A binder at this site has to cover a helical surface of methionines, leucines and valines while accommodating the acidic and basic side chains around it. The target is a putative cytoplasmic protein from Hyphomicrobiales. All structures and binding effects here are computed, and none has been tested by experiment.

Target sequence: MNAISVPDTLVYIMVSVSAVDSDMREAEMLRIGNIVKTLPVFENYDPDRLVEAAKACRDILQADEGMETVLQIAGQLPAHLHSTAYALATEIAAADRNVSAEEVRLLQLLRQHLKLDRLTSVALETAARARHQIA

Starting minibinder, 67 residues: MKKNFDDMSKEEQKEVYKKIREEAKKYKGGVEEAKKALEKLLKSMGIVPSPFMLTLLFLLFYISAFN

Structure prediction before any mutation:
Amino acid sequence: MNAISVPDTLVYIMVSVSAVDSDMREAEMLRIGNIVKTLPVFENYDPDRLVEAAKACRDILQADEGMETVLQIAGQLPAHLHSTAYALATEIAAADRNVSAEEVRLLQLLRQHLKLDRLTSVALETAARARHQIA
Amino acid sequence: MKKNFDDMSKEEQKEVYKKIREEAKKYKGGVEEAKKALEKLLKSMGIVPSPFMLTLLFLLFYISAFN
């Protein structure tokens, strides 16, 4: 059984946050697209692969205990990318400025699986909120 | 006559991705009109995606159209 690639895993995380209540909003989807186009971890990532990874993630999420499966996959990321993964998750969750209870719970579980300390996780959450303030 | 995108073979789906990328590279409108452009393309191909897959195909169109 082959490991899930780093870019695919990061896509899984972002899709899971955007779809945690089965509602994938256009704003969150466009945010995922912009992240994939601009961040170094996605350099040379095939756009068609993004579609296939998102579809695979949805299939996983529809299975029994699917969210736990995604969280375990996220925990398998190289340690130096755990903060990156959480930063992306908070960025997606902050996209509409009204973070749902389901998103809050998912972020709590994610930081536990990524073993992030409280200072780091709070800093990343604060930065995401700061970036999405309105004037 | 109409094909469910989700039931198409992997090879057929990849041809749809290719057409979406090609159309997106020619696209010169704004983001608001991009969704209609994609829907028009899919209709011309006789393809009906599930709502989830439509969202993902739009994502593909978006990242191909707006560098």
């Amino acid at each position: 059984m082959n490991a899930i690639s780093v870019p695919d895993t990061l896509v899984y995380i972002m899709v899971s946050v955007s779809a945690v209540d089965s509602d994938m909003r256009e704003a969150e989807m466009l945010r995922i697209g912009n992240i994939v186009k601009t961040l170094p971890v996605f350099e040379n990532y095939d756009p068609d692969r993004l579609v296939e990874a998102a579809k695979a993630c949805r299939d996983i999420l529809q299975a029994d205990e699917g969210m736990e499966t995604v969280l375990q996959i996220a925990g398998q990321l190289p340690a130096h990318l755990h903060s990156t993964a959480y930063a992306l998750a908070t960025e997606i969750a902050a996209a509409d400025r009204n973070v749902s209870a389901e998103e809050v719970r998912l972020l709590q579980l994610l930081r536990q699986h990524l073993k992030l300390d409280r200072l780091t996780s709070v800093a990343l959450e604060t930065a995401a909120r700061a970036r999405h303030q309105i004037a | 006559m109409k094909k469910n995108f989700d039931d198409m073979s992997k090879e057929e789906q990849k041809e749809v991705y290719k057409k979406i990328r090609e159309e997106a590279k020619k696209y010169k409108g704004g983001v608001e009109e991009a969704k209609k452009a994609l829907e028009k393309l899919l209709k011309s191909m006789g393809i009906v995606p599930s709502p989830f897959m439509l969202t993902l195909l739009f994502l593909l169109f978006y990242i191909s159209a707006f560098n």

The binder's helix 3 supplies most of the nonpolar contact, while helices 1 and 2 reach the target's charged residues. Each round modifies the best design so far, called the parent.

## Round 1: Y17->F

Y17, on binder helix 1, lies against target D48, V51 and E52 and hydrogen bonds to E52. With phenylalanine here, the design is a poorer predicted binder. The ring still meets D48 and V51 but loses E52, which suggests that the hydroxyl's bond to the carboxylate is useful.

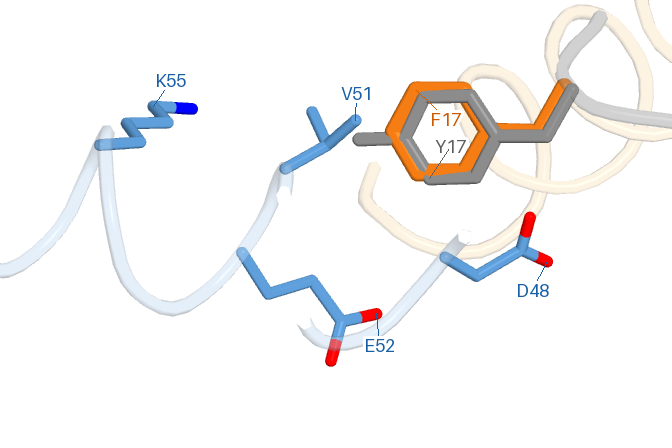
Y17->F beside target D48, V51, E52 and K55, with the old side chain gray, the new one orange and target residues blue. Each close-up shows one of several predicted models, with close polar atoms joined by dashes; the discussion ignores those that don't recur across predictions.

## Round 2: V31->L + T55->S

V31 on helix 2 grazes target L30, and T55 on helix 3 rests on target M24 and M29. The variant is a comparable predicted binder, so the parent stays. Leucine sits more fully against L30, while serine keeps only M29. Neither shift appears to matter much.

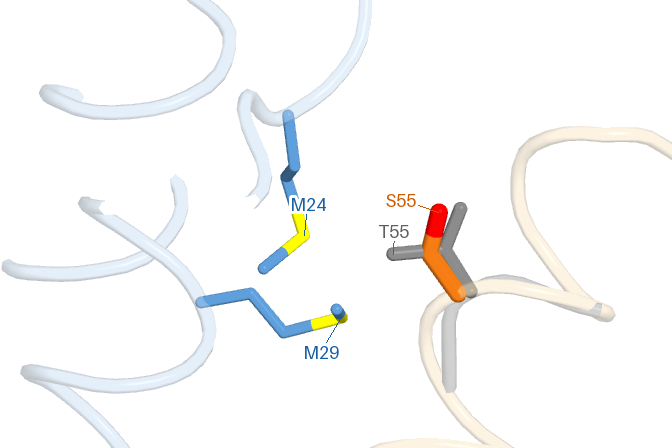
T55->S with target M24 and M29.

## Round 3: Y27->F

Y27 sits in a binder loop and has no lasting contact with the target. The result is a better predicted binder and becomes the parent. F27 makes no steady contact either, so the interface does not explain the gain.

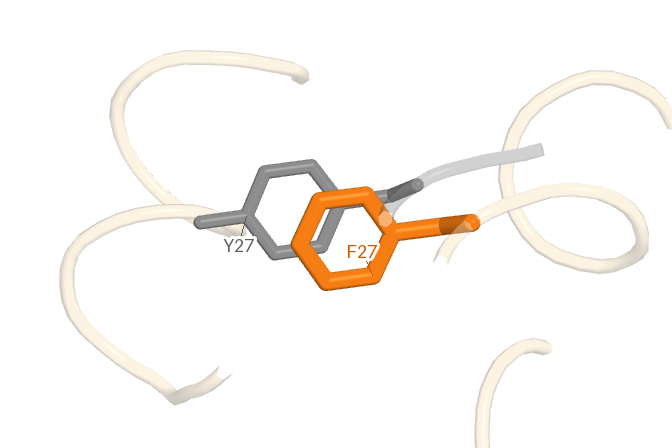
Y27->F, with no target residue near enough to draw.

## Round 4: R21->T + F52->K + L59->I + Y62->F

R21 on helix 1 forms a salt bridge with target D48. On helix 3, F52 touches target A54 and R58, L59 touches M29 and L50, and Y62 covers L30, G33 and N34, hydrogen bonding to N34. This combination is a far poorer predicted binder and cannot be placed reliably on the target. Disturbing polar bonds and packing together may be too much, but no single change can be blamed.

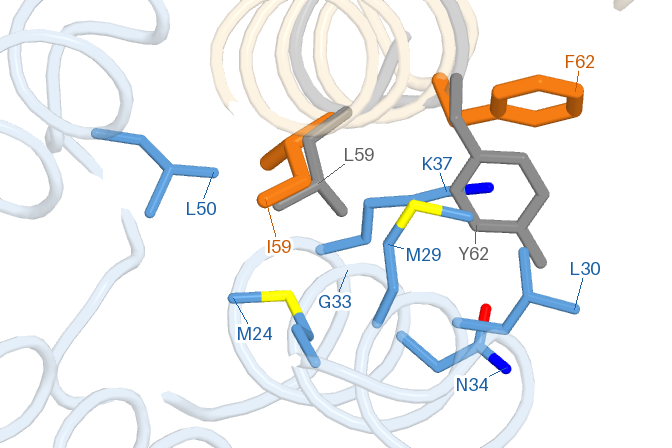
Y62->F and L59->I, laid onto the parent's pose, with target M24, M29, L30, G33, N34, K37 and L50.

## Round 5: F52->E

The F52 ring on helix 3 leans on target A54 and R58. Glutamate in its place makes a much poorer predicted binder. E52 of the binder gains a salt bridge to R58 and touches target M24, but binder L56 loses target V51 and binder F58 loses M29. The ion pair apparently cannot replace aromatic packing.

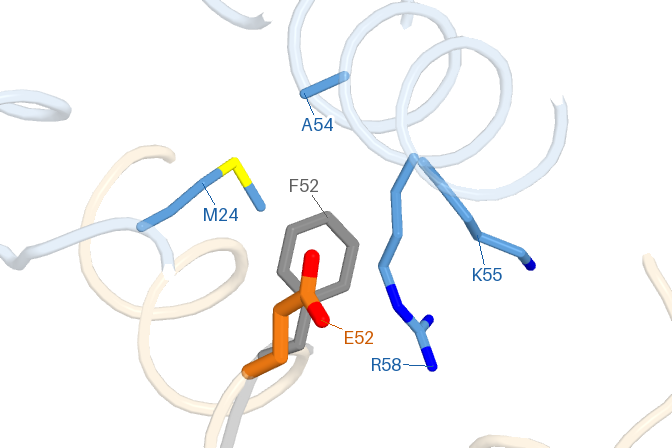
F52->E among target M24, A54, K55 and R58.

## Round 6: K35->E

K35 on helix 2 pairs with target E26. The charge-reversed design is a far poorer predicted binder. A carboxylate now sits near E26, so the likely cause is an attraction turned into a repulsion.

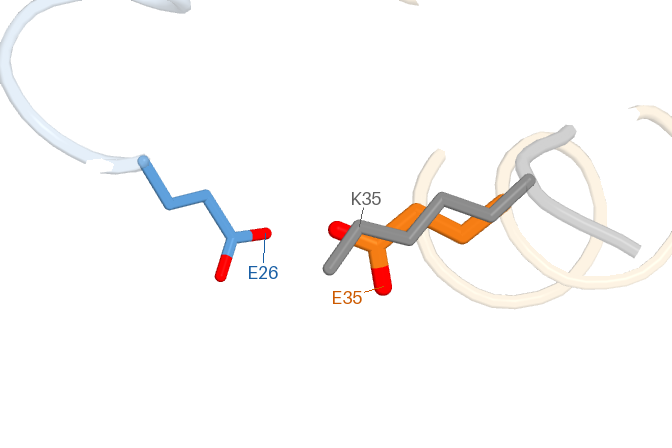
K35->E next to target E26.

## Round 7: L56->W + I63->D

On helix 3, L56 contacts target V51, A54 and K55, and I63 contacts G33, K37 and P47. Together the changes give a much poorer predicted binder. Tryptophan reaches a broad patch that includes target V15, M29 and I32, and aspartate forms a salt bridge with K37, yet binder Y62 loses its bond to N34. Crowding by the indole or a charge on nonpolar surface could each be responsible.

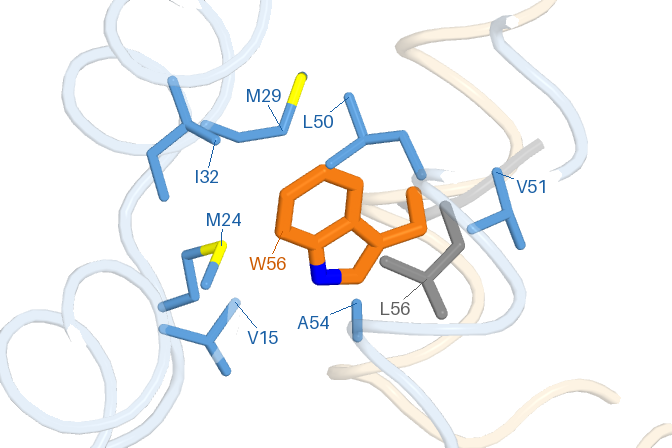
L56->W with target V15, M24, M29, I32, L50, V51 and A54.

## Round 8: I63->Y + F66->Q

I63 sits against target G33, K37 and P47, while F66, in the binder's tail, brushes K37. The variant is a far poorer predicted binder. Tyrosine trades G33 for target V36, and glutamine gains a backbone hydrogen bond with K37, but binder Y62 comes away from target N34. The larger residue at 63 may displace its neighbor, though the two changes are not separated.

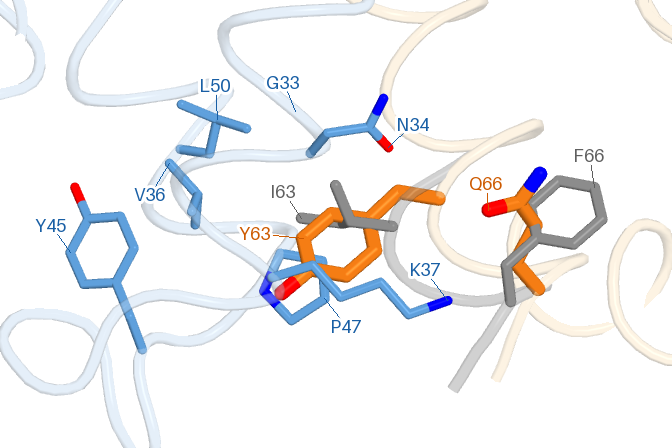
I63->Y + F66->Q with target G33, N34, V36, K37, Y45, P47 and L50.

## Round 9: L56->Q

L56 on helix 3 meets target V51, A54 and K55. Glutamine yields a similar predicted binder and is not carried forward. It keeps V51 and A54, and binder D6 picks up a salt bridge to target R58. The position seems to accept a polar side chain of roughly leucine's size.

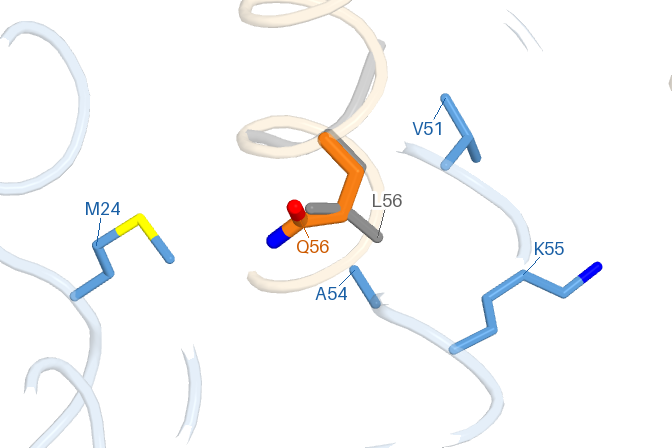
L56->Q near target M24, V51, A54 and K55.

## Round 10: L59->F

L59 on helix 3 nestles against target M29 and L50. With the aromatic replacement, the design is a much poorer predicted binder. The ring keeps both partners and adds G33, but binder F58 loses target M29 and binder L60 loses V51. The extra bulk probably keeps its neighbors from seating.

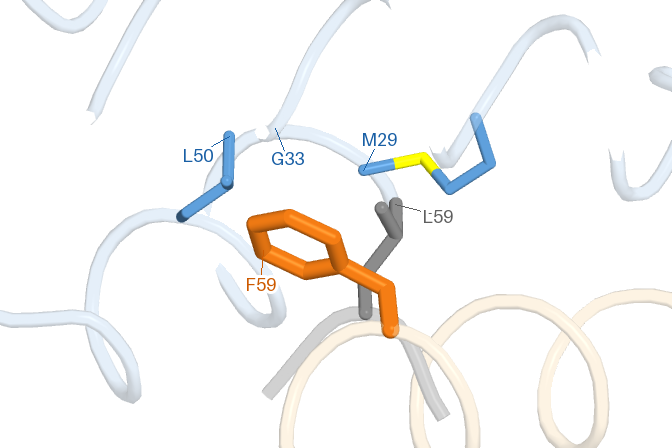
L59->F against target M29, G33 and L50.

## Round 11: L60->F

L60, next along helix 3, covers target P47 and V51. A far poorer predicted binder results, with no trustworthy placement on the target. There are no new contacts to interpret, but a rigid ring may simply not fit here.

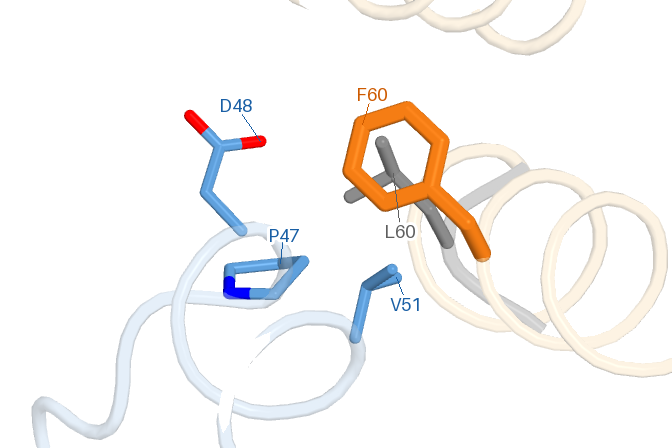
L60->F with target P47, D48 and V51.

## Round 12: K10->H + M53->L + L60->I + F66->E

K10 on helix 1 forms a salt bridge with target E52. Binder M53 rests on target K55, L60 on P47 and V51, and F66 skims K37. This set is a much poorer predicted binder. Histidine hardly reaches E52, binder Y17 stops packing against it, and E66 has no steady partner, while positions 53 and 60 keep theirs. A looser hold on E52 is one plausible cause among the mixed changes.

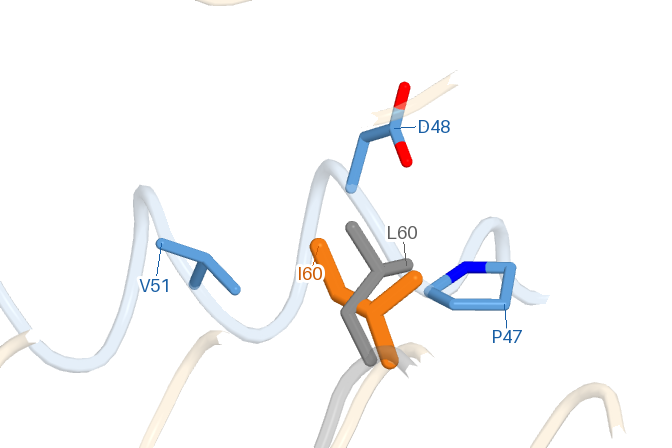
L60->I with target P47, D48 and V51.

## Round 13: R21->W

R21 on helix 1 offers its positive charge to target D48. The tryptophan version is a far poorer predicted binder. The indole finds no stable contact, so the lost salt bridge is the likely cost, and may have contributed in round 4 too.

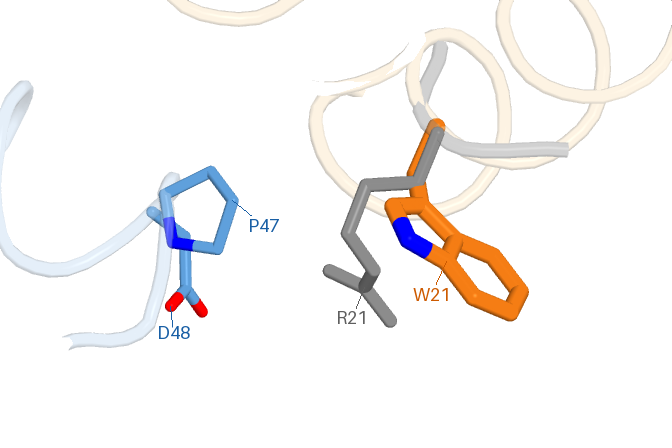
R21->W near target P47 and D48.

## Round 14: T55->S

In this parent, T55 on helix 3 touches target M29. Serine alone gives an about equal predicted binder, and threonine stays. The M29 contact survives and binder F58 gains target L30. As in round 2, the methyl group looks dispensable.

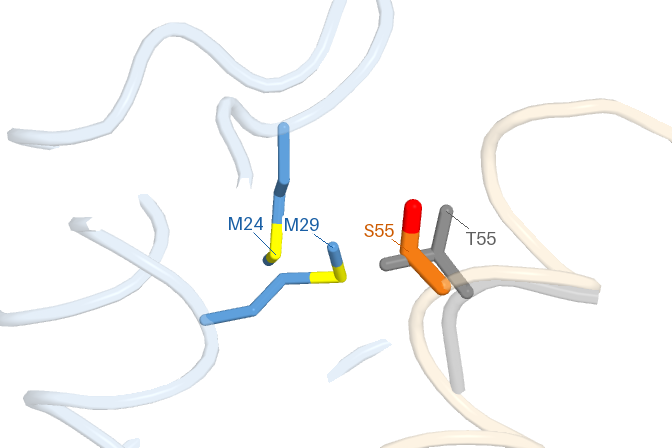
T55->S beside target M24 and M29.

## Round 15: A37->L + A65->S

Neither A37 on binder helix 2 nor A65 in the tail holds a contact with the target. The pair makes a better predicted binder, and both changes are kept. Serine lightly touches target K37, while leucine still has no target partner. Leucine might improve the binder's own packing, but the contacts do not settle the cause.

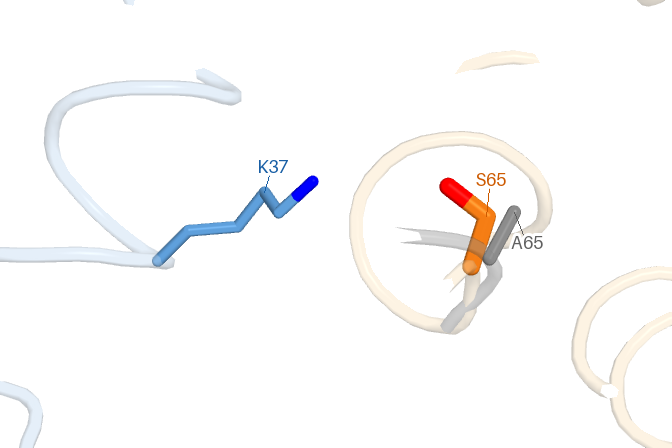
A65->S near target K37.

## Round 16: M8->L + Q13->K + I47->V + F66->P

Q13 on helix 1 just reaches target E52 and K55, and binder loop residues M8, I47 and F66 have no steady target contact in this parent. The variant is a better predicted binder and replaces the parent. K13 grazes E52, P66 grazes target K37, and binder S65 gains a backbone hydrogen bond with K37. Binder V31 and L56 lose their packing against L30 and V51, respectively. Proline may stiffen the tail and lysine may complement the nearby acid, but neither is tested alone.

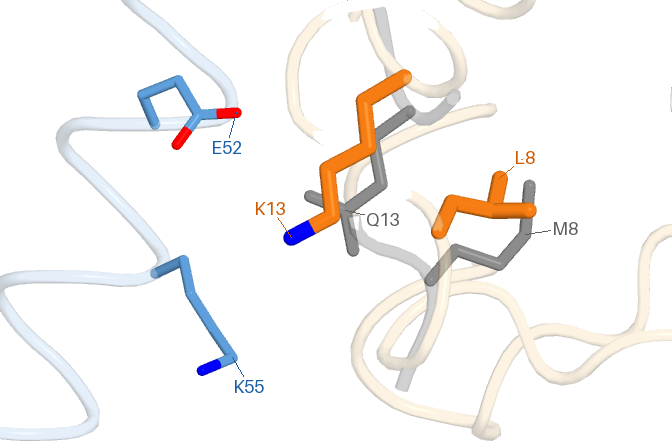
Q13->K and M8->L with target E52 and K55.

## Round 17: T55->D

T55 on helix 3 now lies against target M24 and M29. With aspartate, the design is neither a clearly better nor a poorer predicted binder, so the parent stands. D55 keeps M29, and binder L56 regains target V51. Tolerance of a charge suggests a partly exposed position.

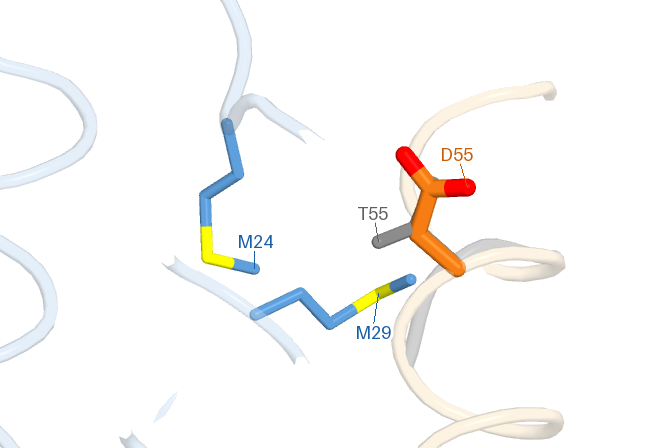
T55->D with target M24 and M29.

## The resulting design and what the predictions favor

The best design comes from round 16 and carries M8->L + Q13->K + Y27->F + A37->L + I47->V + A65->S + F66->P. It is a far better predicted binder than the start, with a confidently modeled interface.

Final sequence: MKKNFDDLSKEEKKEVYKKIREEAKKFKGGVEEAKKLLEKLLKSMGVVPSPFMLTLLFLLFYISSPN

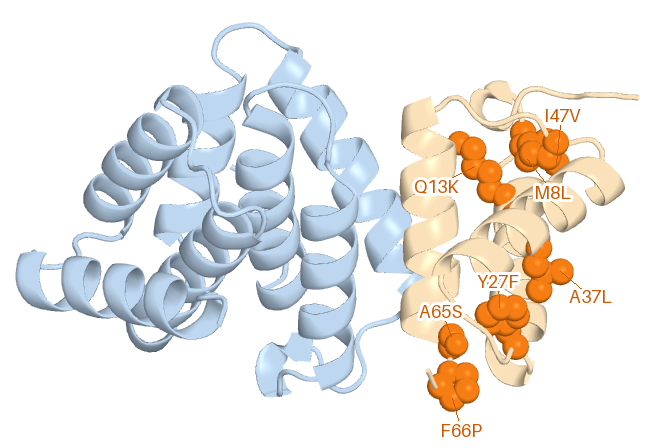
The final complex, with the target pale blue, the binder pale orange and side chains that differ from the start as orange spheres.

The predictions favor a helix that presents medium-sized aliphatic side chains to the target's nonpolar patch: binder L59 on target M29 and L50, L60 on P47 and V51, and I63 among G33, V36, K37, P47 and L50. Aromatic residues flank them, with binder F52 against target K55 and R58, and Y62 hydrogen bonded to N34. The evidence for Y62 and I63 is less direct, since they change only in combinations.

Around that patch, the models favor a partner for the target's acids: binder R21 for D48, K35 for E26, and the Y17 hydroxyl for E52. Binder position 55 accepts small polar or acidic residues, and 56 accepts glutamine. All the predicted gains come from changes outside the main contacts, so the loops, tail and periphery look the most promising places to vary.

The predictions argue against phenylalanine at binder positions 59 and 60, an acid at 52, and losing the positive charge at 21 or 35. They favor keeping helix 3 seated as it is over adding a contact that costs its neighbors theirs.